Mutations in an antibody Fv against TraJ

A proline sits in the short loop joining two helices of the bacterial conjugal transfer protein TraJ. That loop and its flanking helices form the site for the antibody Fv examined here. All structures and binding effects below are computed, and none has been tested by experiment.

Target sequence: MATDRIKVETYLNETEFSRLKELSAQLKLSRSELFRRLLMNSPLPNARDFEAAQAILDMLQINADLARLGNLLKLALDEPLSADLLRKYDDLAATIKSTQDELKDVVRKIDRTIARGAK

Starting Fv: VH: QVQLVQSGAEVKKPGASVKVSCKASGYTFTTLIIHWVRQAPGQGLEWMGRIIVILGYAKYAPRLQDRVTMTRDTSTSTVYMELSSLRSEDTAVYYCARSSDDDVSMLYWGQGTTVTVSS VL: DVVMTQSPLSLPVTLGQPASISCKSSQSLVNEDGITRLNWFQQRPGQSPRRLIYETSKRDSGVPDRFSGSGSGTDFTLKISRVEAEDVGVYYCMQHLSERPTFGQGTRLEIK

Computed backbone of the complex, before any changes:
């Protein structure tokens, strides 16, 4: 709770508070950070760019989960296996890799779209 | 279809190392499990190990584990078998082999690579 | 390891006569789906091994129908109904139930 910031309080009517909550959610800024950016004339994030950035973060989390599954698969491969189970694990590894490649391609496509729009 | 083309014959002195390549041609490199099998003159077939190509993960016959390394290069569709600390009893024909995509046995074999270890 | 034992190790045969090769495994080769993971390979002089039979009795494409495989569990047989000159070579059984395949010692087939 220690901070070098000065607390400011104000009252908002119902419409104003709804708008504040909406902007805070859309821009992924705390109410305090939103006020600070508006006061300092700092650039606000674009709502579309924020939604695209959130999609990128979600896809990167899925990719991290796939990498964790791949590591668990390697641990399973250390155990004695039947040839049939080994084949199934190889097919699973191929599926994990293919899914990761597709996610990376989508992320790159979204990232290019954000960069193009930022001009 | 699928072809496995191996590197040419090698003559080595005891104590040296040999690295044999096996290039897969065809459309299904990503699901390969490549086995290595050798055959000393007048002798039977001896399994050396296998590599799961998509993972770059190998298991070796316990008798050879300290001297054999299997690797792959996905950009060239090539796997490698390296045997170190060569002895005269390592004189053999070395084969790479793989299954088809949907079975577990060694359907496709390379042409073999003769390795001769002599003083 | 699963030990594979072939007999005979040497098999001289008169051209046009039948040949039979036995292979025994130290344990059952049947997987959880009821598939028996026993294979037969032919190695002609100076050539790579060629798979003839998989799953005990299934011929690979291009394998003449004079080759047949049979057996169950631990006892397996490769038969050639009428041996031809091109059949000279060494025949191996191989288990691939486990991830580590093992081969029989080989049976050298020769024409008398």
């Amino acid at each position: 709770m220690a901070t070098d910031r000065i607390k400011v309080e104000t009252y908002l009517n119902e419409t104003e508070f709804s708008r504040l909550k909406e902007l805070s959610a859309q821009l992924k800024l705390s109410r305090s950070e939103l006020f600070r950016r508006l006061l300092m004339n700092s650039p606000l994030p674009n709502a579309r760019d924020f939604e695209a950035a959130q999609a990128i973060l979600d896809m990167l989390q899925i990719n991290a989960d796939l990498a964790r599954l791949g590591n668990l698969l390697k641990l399973a491969l250390d155990e004695p296996l039947s040839a049939d189970l080994l084949r199934k694990y190889d097919d699973l590894a191929a599926t994990i890799k293919s899914t990761q490649d597709e996610l990376k391609d989508v992320v790159r496509k979204i990232d290019r779209t954000i960069a193009r729009g930022a001009k | 279809q699928v072809q496995l083309v191996q590197s040419g014959a090698e003559v080595k002195k005891p104590g040296a190392s040999v690295k044999v390549s096996c290039k897969a041609s065809g459309y299904t490199f990503t699901t390969l499990i490549i086995h290595w099998v050798r055959q000393a003159p007048g002798q039977g077939l001896e399994w050396m190990g296998r590599i799961i190509v998509i993972l770059g993960y190998a298991k070796y016959a316990p008798r050879l584990q300290d001297r054999v390394t299997m690797t792959r290069d996905t950009s060239t569709s090539t796997v490698y078998m390296e045997l170190s600390s060569l002895r005269s009893e390592d004189t053999a024909v070395y084969y790479c082999a793989r299954s088809s995509d949907d079975d577990v046995s060694m359907l496709y074999w390379g042409q073999g690579t003769t390795v001769t270890v002599s003083s | 390891d699963v030990v594979m034992t072939q007999s005979p190790l040497s098999l001289p045969v008169t051209l046009g006569q039948p040949a039979s090769i036995s292979c025994k495994s130290s344990q059952s080769l049947v997987n959880e789906d009821g598939i028996t993971r026993l294979n037969w390979f032919q190695q002609r002089p100076g050539q790579s091994p060629r798979r003839l039979i998989y799953e005990t009795s299934k011929r690979d494409s291009g394998v003449p129908d004079r080759f047949s495989g049979s057996g169950s569990g631990t006892d397996f047989t490769l038969k050639i109904s009428r041996v031809e000159a091109e059949d000279v070579g060494v025949y191996y059984c191989m288990q691939h139930l486990s991830e580590r395949p093992t081969f029989g010692q080989g049976t050298r087939l020769e024409i008398k």

Binder residues carry the label VH or VL, and all others belong to TraJ. Numbering runs sequentially along each chain and follows no antibody scheme. Each variant is built on the parent sequence, meaning the best design so far.

1. The VH I54->A variant, set against the starting Fv, is predicted to be a much stronger binder of TraJ. In CDR-H2, the isoleucine lies against target A93, A94 and K97, while alanine reaches only A93. Its neighbors gain contact, however: VH L55 now meets target L73, and VH Y57 rests on K74 and D78. The branched side chain probably holds the loop off the helices, and a methyl group lets it settle closer. This variant becomes the parent sequence.

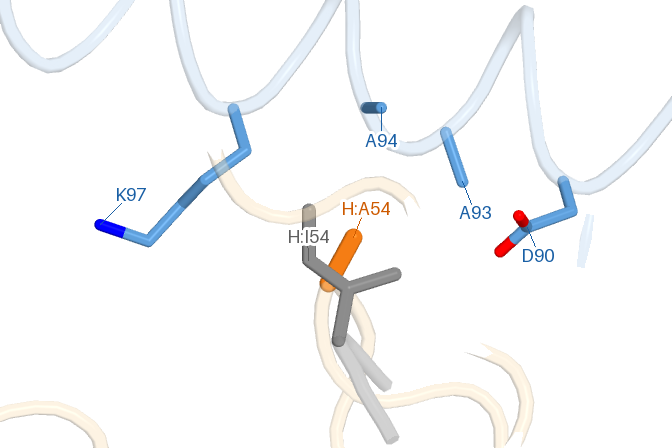
VH I54->A, with the old side chain in gray, the new one in orange, and target D90, A93, A94 and K97 in blue. Only one of the repeated predictions is pictured each time, with dashes for its possible hydrogen bonds; the discussion ignores those that don't recur across predictions.

2. In comparison to the parent sequence, the binder carrying VH A54->K and VL R37->H shows a large loss of predicted affinity. In the parent, VH A54 touches target A93, and VL R37 in CDR-L1 forms a salt bridge with D84. The variant cannot be placed reliably on TraJ, so its contacts are unknown. Lysine may crowd the helix and bring positive charge near target K97, while the shorter, mostly neutral histidine is a poor partner for a carboxylate. Either could be responsible, and neither is kept.

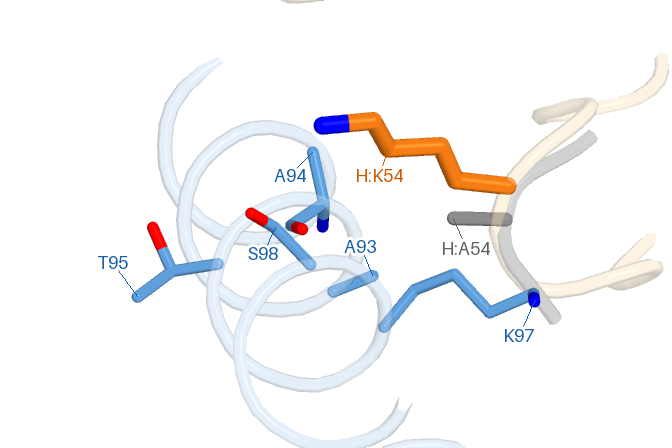
VH A54->K, overlaid on the parent's pose, with target A93, A94, T95, K97 and S98.

3. For VH L32->R with VH S99->D, the computed effect on binding is favorable. VH L32 in CDR-H1 only grazes target D90, and the arginine replacing it lies near the likewise positive R87. VH S99 in CDR-H3 brushes R87, whereas the aspartate holds no consistent contact with TraJ. These contacts do not explain the gain, and neither mutation can be credited alone. Both enter the parent sequence.

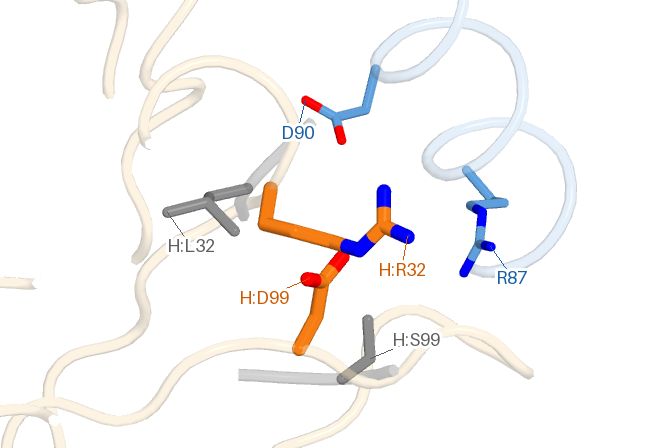
VH L32->R and VH S99->D beside target R87 and D90.

4. The variant with VH I33->L and VL S98->L is modeled as a stronger binder than the parent sequence. VH L33 in CDR-H1 keeps the isoleucine's packing against target L86 and D90 and adds a hydrogen bond from its backbone to D90. VL position 98 in CDR-L3 skims target L81, S82 and A83 with either side chain. Elsewhere, VH R32 gains a salt bridge with D91, VH A54 reaches K97, and VL E99 meets L86. Moving the branch point away from the backbone may let CDR-H1 seat better, although the two mutations are not separated here. Both are carried forward.

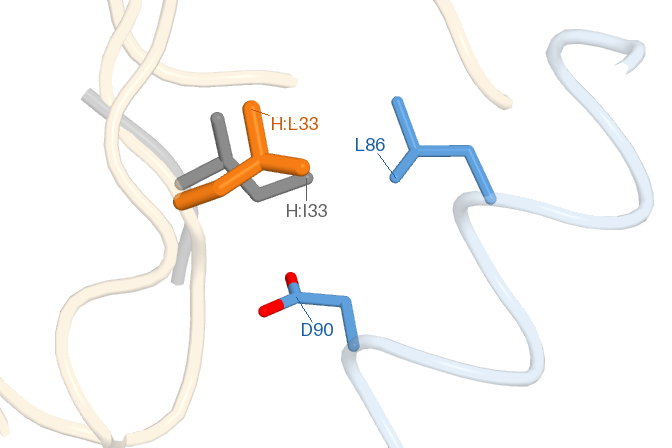
VH I33->L with target L86 and D90.

5. Compared with the parent sequence, the binder carrying VH D101->G shows essentially no change in predicted affinity. This CDR-H3 position makes only glancing contact with target R87 before and after. R87 does lose its packing with VH R32 and its hydrogen bonds to the backbones of VH S100 and VH D103, which suggests that these interactions add little net stability. The parent keeps its aspartate.

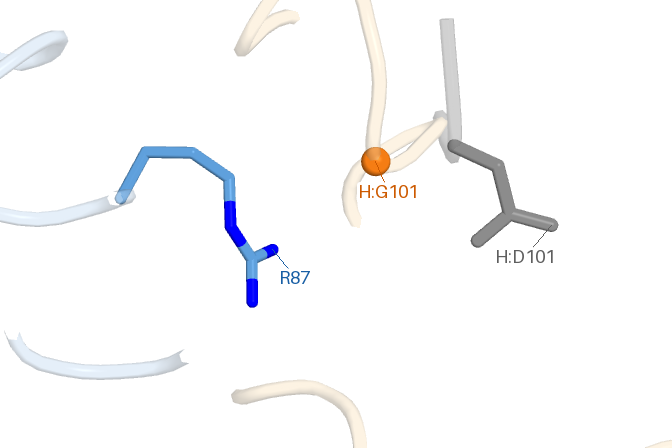
VH D101->G next to target R87.

6. The computed effect of VH D99->Y on binding is about null. The aspartate lies at the edge of target R87 in the current parent, while tyrosine packs against R87 and D90 and hydrogen-bonds to D90. The VH D101 backbone also gains a bond to R87, but VH R32 no longer rests on that residue. The new contacts may only repay the cost of displacing water from a charged surface. The mutation is not retained.

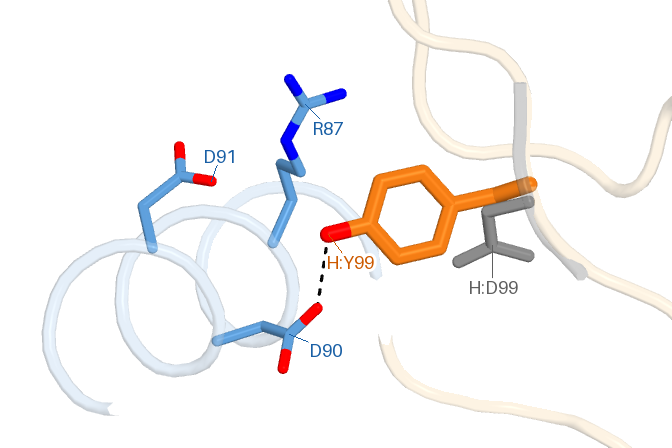
VH D99->Y with target R87, D90 and D91.

7. The variant with VL R37->I and VL L98->I, set against the parent sequence, is predicted to be a weaker binder. VL I37 has no stable contact with TraJ, so the salt bridge to target D84 is gone, and the acidic VL D33 now sits near that carboxylate. VL I98 stays peripheral, brushing L81 and S82. VH K59 loses its bond to the L77 backbone and its packing on D78, and VL H96 leaves A83, while VH R50 gains a bond to the L77 backbone and VH V104 meets L86. The missing charge pair is a plausible cause, though it is not isolated. Both mutations are dropped.

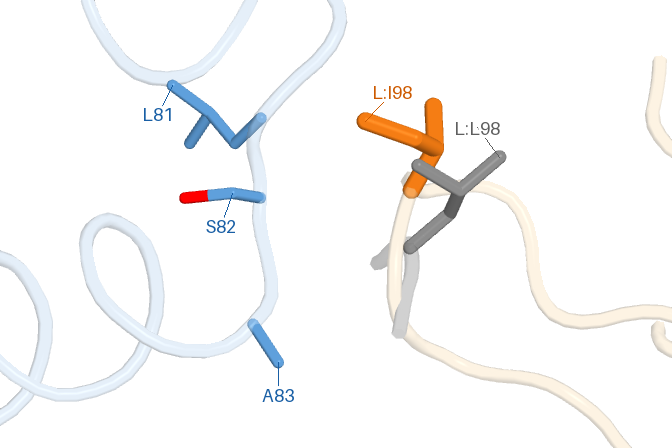
VL L98->I beside target L81, S82 and A83.

8. Relative to the parent sequence, the binder carrying VH L55->F and VH D99->N shows a large loss of modeled affinity. In the parent, VH L55 in CDR-H2 fits among target G70, L73, K74 and A93, and VH D99 hardly reaches R87. No dependable bound arrangement emerges for the variant. Since VH position 99 tolerates tyrosine, suspicion falls on the rigid phenyl ring, which may not fit between the helices, but the asparagine cannot be ruled out. The parent stands.

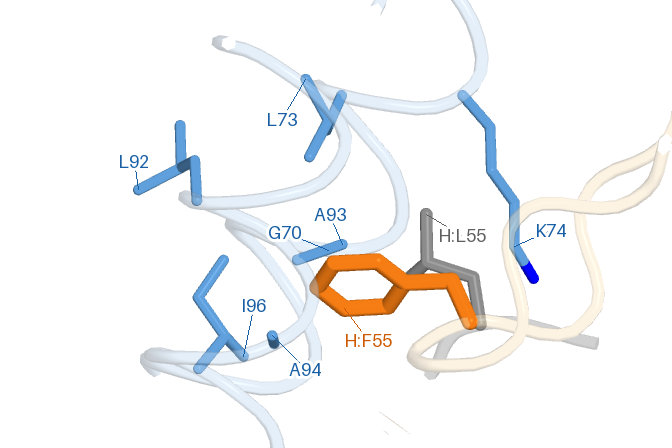
VH L55->F, overlaid on the parent's pose, among target G70, L73, K74, L92, A93, A94 and I96.

9. For VH I52->H with VH L55->E, the predicted effect on binding is strongly unfavorable. In the parent's CDR-H2, VH I52 lies against target L77 and D90, and VH L55 covers the patch around L73. The variant's placement is too uncertain for contacts to be read. Both mutations put polar groups where aliphatic side chains pack, and burying a glutamate would likely be especially costly. Their shares are unknown, and neither is kept.

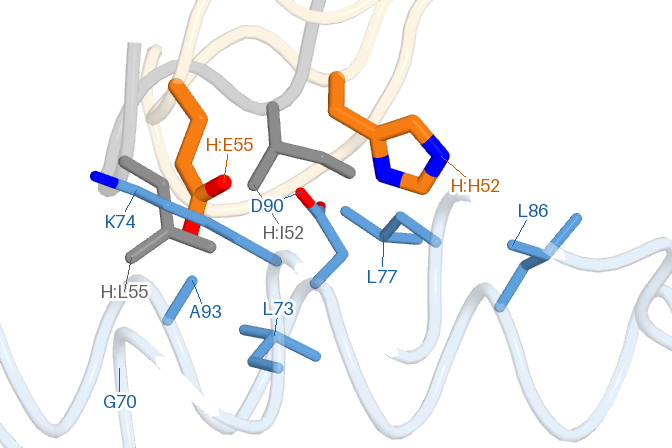
VH I52->H and VH L55->E with target G70, L73, K74, L77, L86, D90 and A93.

10. The variant with VH R50->L and VL L98->Y is expected to bind about as well as the parent sequence. VH R50 in CDR-H2 leans on target L86, which the shorter leucine scarcely reaches. VL Y98, like the leucine before it, only skirts L81, S82 and A83. VL E99 gains contact with P80, while VH I52 loses its packing on D90, and VH Y57 and VH K59 lose theirs on D78. The arginine's charge seems dispensable, at least in this pairing. The parent is unchanged.

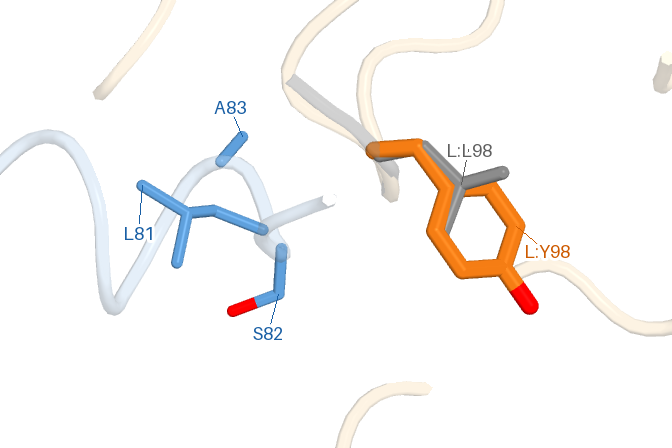
VL L98->Y beside target L81, S82 and A83.

11. In comparison to the parent sequence, the binder carrying VH R50->N and VL L97->N shows a large loss of predicted affinity. VH N50 retains little contact with target L86, and VL N97 in CDR-L3 preserves the leucine's main-chain hydrogen bond with A83. Around target D84, VL N31 loses its hydrogen bond, VL D33 brings negative charge close, and VL R37 adds packing. VH I52 and VH Y57 stop packing on D90 and D78, respectively. The direct contacts change too little to explain the result, so the polar asparagines may instead unsettle the Fv's own loops. Neither is adopted.

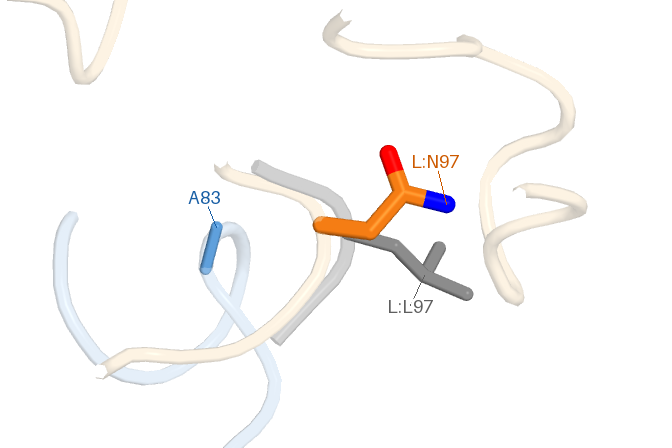
VL L97->N next to target A83.

12. The modeled effect of VH T31->D with VL N31->H is roughly neutral. VH position 31 in CDR-H1 remains at the fringe of target D90 and A94. In CDR-L1, histidine preserves the asparagine's hydrogen bond to D84 and also lies against it, so it appears to serve the same polar role. The VH D101 backbone gains a bond to R87. VL D33 again approaches D84, which suggests that this proximity alone does not account for the earlier losses. The parent is retained.

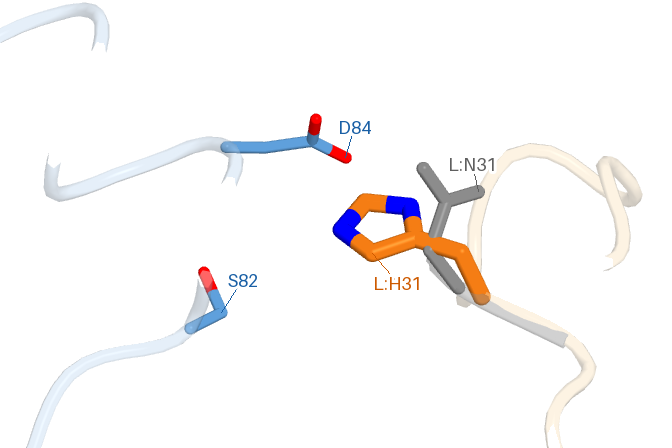
VL N31->H with target S82 and D84.

13. The VH I52->N variant, set against the parent sequence, is predicted to be a much weaker binder. Asparagine exchanges the isoleucine's packing on target L77 and D90 for a hydrogen bond to D90, and VL E99 loses contact with L86. Here the effect traces to a single mutation. A bond that water could also supply is probably poor compensation for uncovering a leucine. The isoleucine stays.

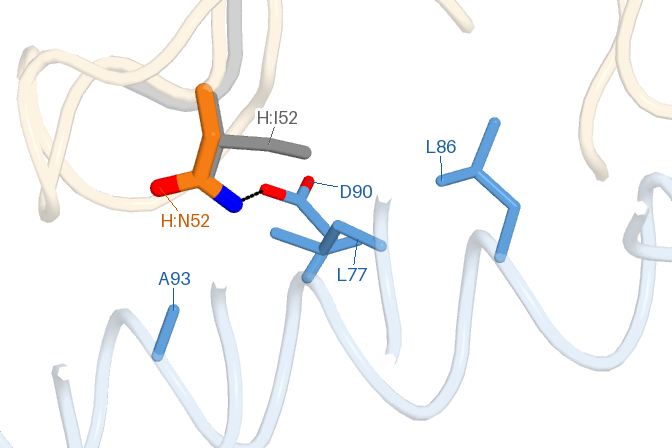
VH I52->N among target L77, L86, D90 and A93.

14. Compared with the parent sequence, the binder carrying VH I52->F shows a loss of computed affinity. Phenylalanine keeps the contacts with target L77 and D90 and adds L86. VH T31 gains packing on A94, while VH K59 loses it on D78. The penalty is smaller than with asparagine, consistent with a position that needs a nonpolar group but accommodates isoleucine's shape better than a broad ring. The mutation is not kept.

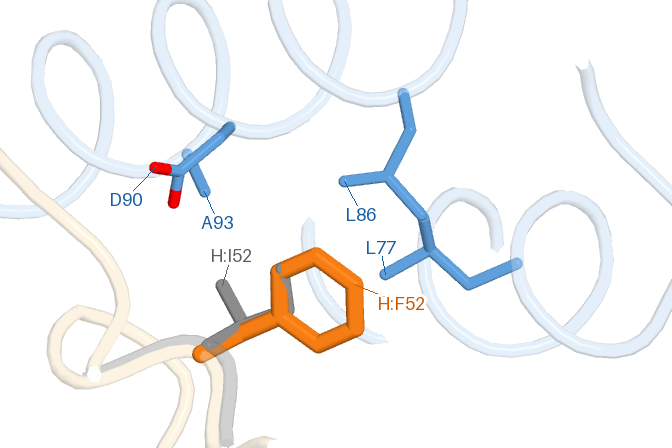
VH I52->F among target L77, L86, D90 and A93.

The best design overall is variant 4, which carries VH L32->R, VH I33->L, VH I54->A, VH S99->D and VL S98->L. It is predicted to bind far better than the starting Fv, and its interface is modeled with confidence.

Final Fv: VH: QVQLVQSGAEVKKPGASVKVSCKASGYTFTTRLIHWVRQAPGQGLEWMGRIIVALGYAKYAPRLQDRVTMTRDTSTSTVYMELSSLRSEDTAVYYCARDSDDDVSMLYWGQGTTVTVSS VL: DVVMTQSPLSLPVTLGQPASISCKSSQSLVNEDGITRLNWFQQRPGQSPRRLIYETSKRDSGVPDRFSGSGSGTDFTLKISRVEAEDVGVYYCMQHLLERPTFGQGTRLEIK

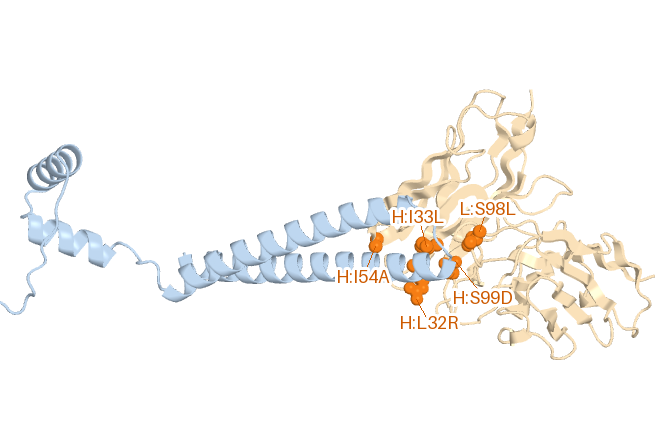
The whole final complex, with TraJ in pale blue, the Fv in pale orange, and side chains that differ from the start as orange spheres.

Against TraJ, the predictions favor a closely fitting aliphatic surface on CDR-H2: VH I52 on target L77, VH L55 between the helices near L73 and A93, and a small residue at VH position 54. The evidence is cleanest at VH positions 52 and 54, where single mutations have large effects. VH L33 on L86 and D90, and VH R32 opposite D91, also belong to the favored design, though each arrives with a second mutation.

Around this core, the models favor polar partners for target D84, with a positive charge at VL position 37 and a hydrogen-bonding side chain at VL position 31. VH Y57, VH K59, VL L97 and VL E99 hold the target's loop and its flanks through hydrogen bonds, many of them to the backbone. VH positions 31, 99 and 101 and VL position 98 appear more permissive.

The predictions argue against polar or aromatic residues at VH position 52 and bulk at VH position 54. On the weaker evidence of paired mutations, they also disfavor a ring or a charge at VH position 55, removal of VL R37, and asparagines at VH position 50 and VL position 97 together. Added contacts alone do not reliably raise predicted affinity, and side chains that match the size and polarity of the surface beneath them fare best.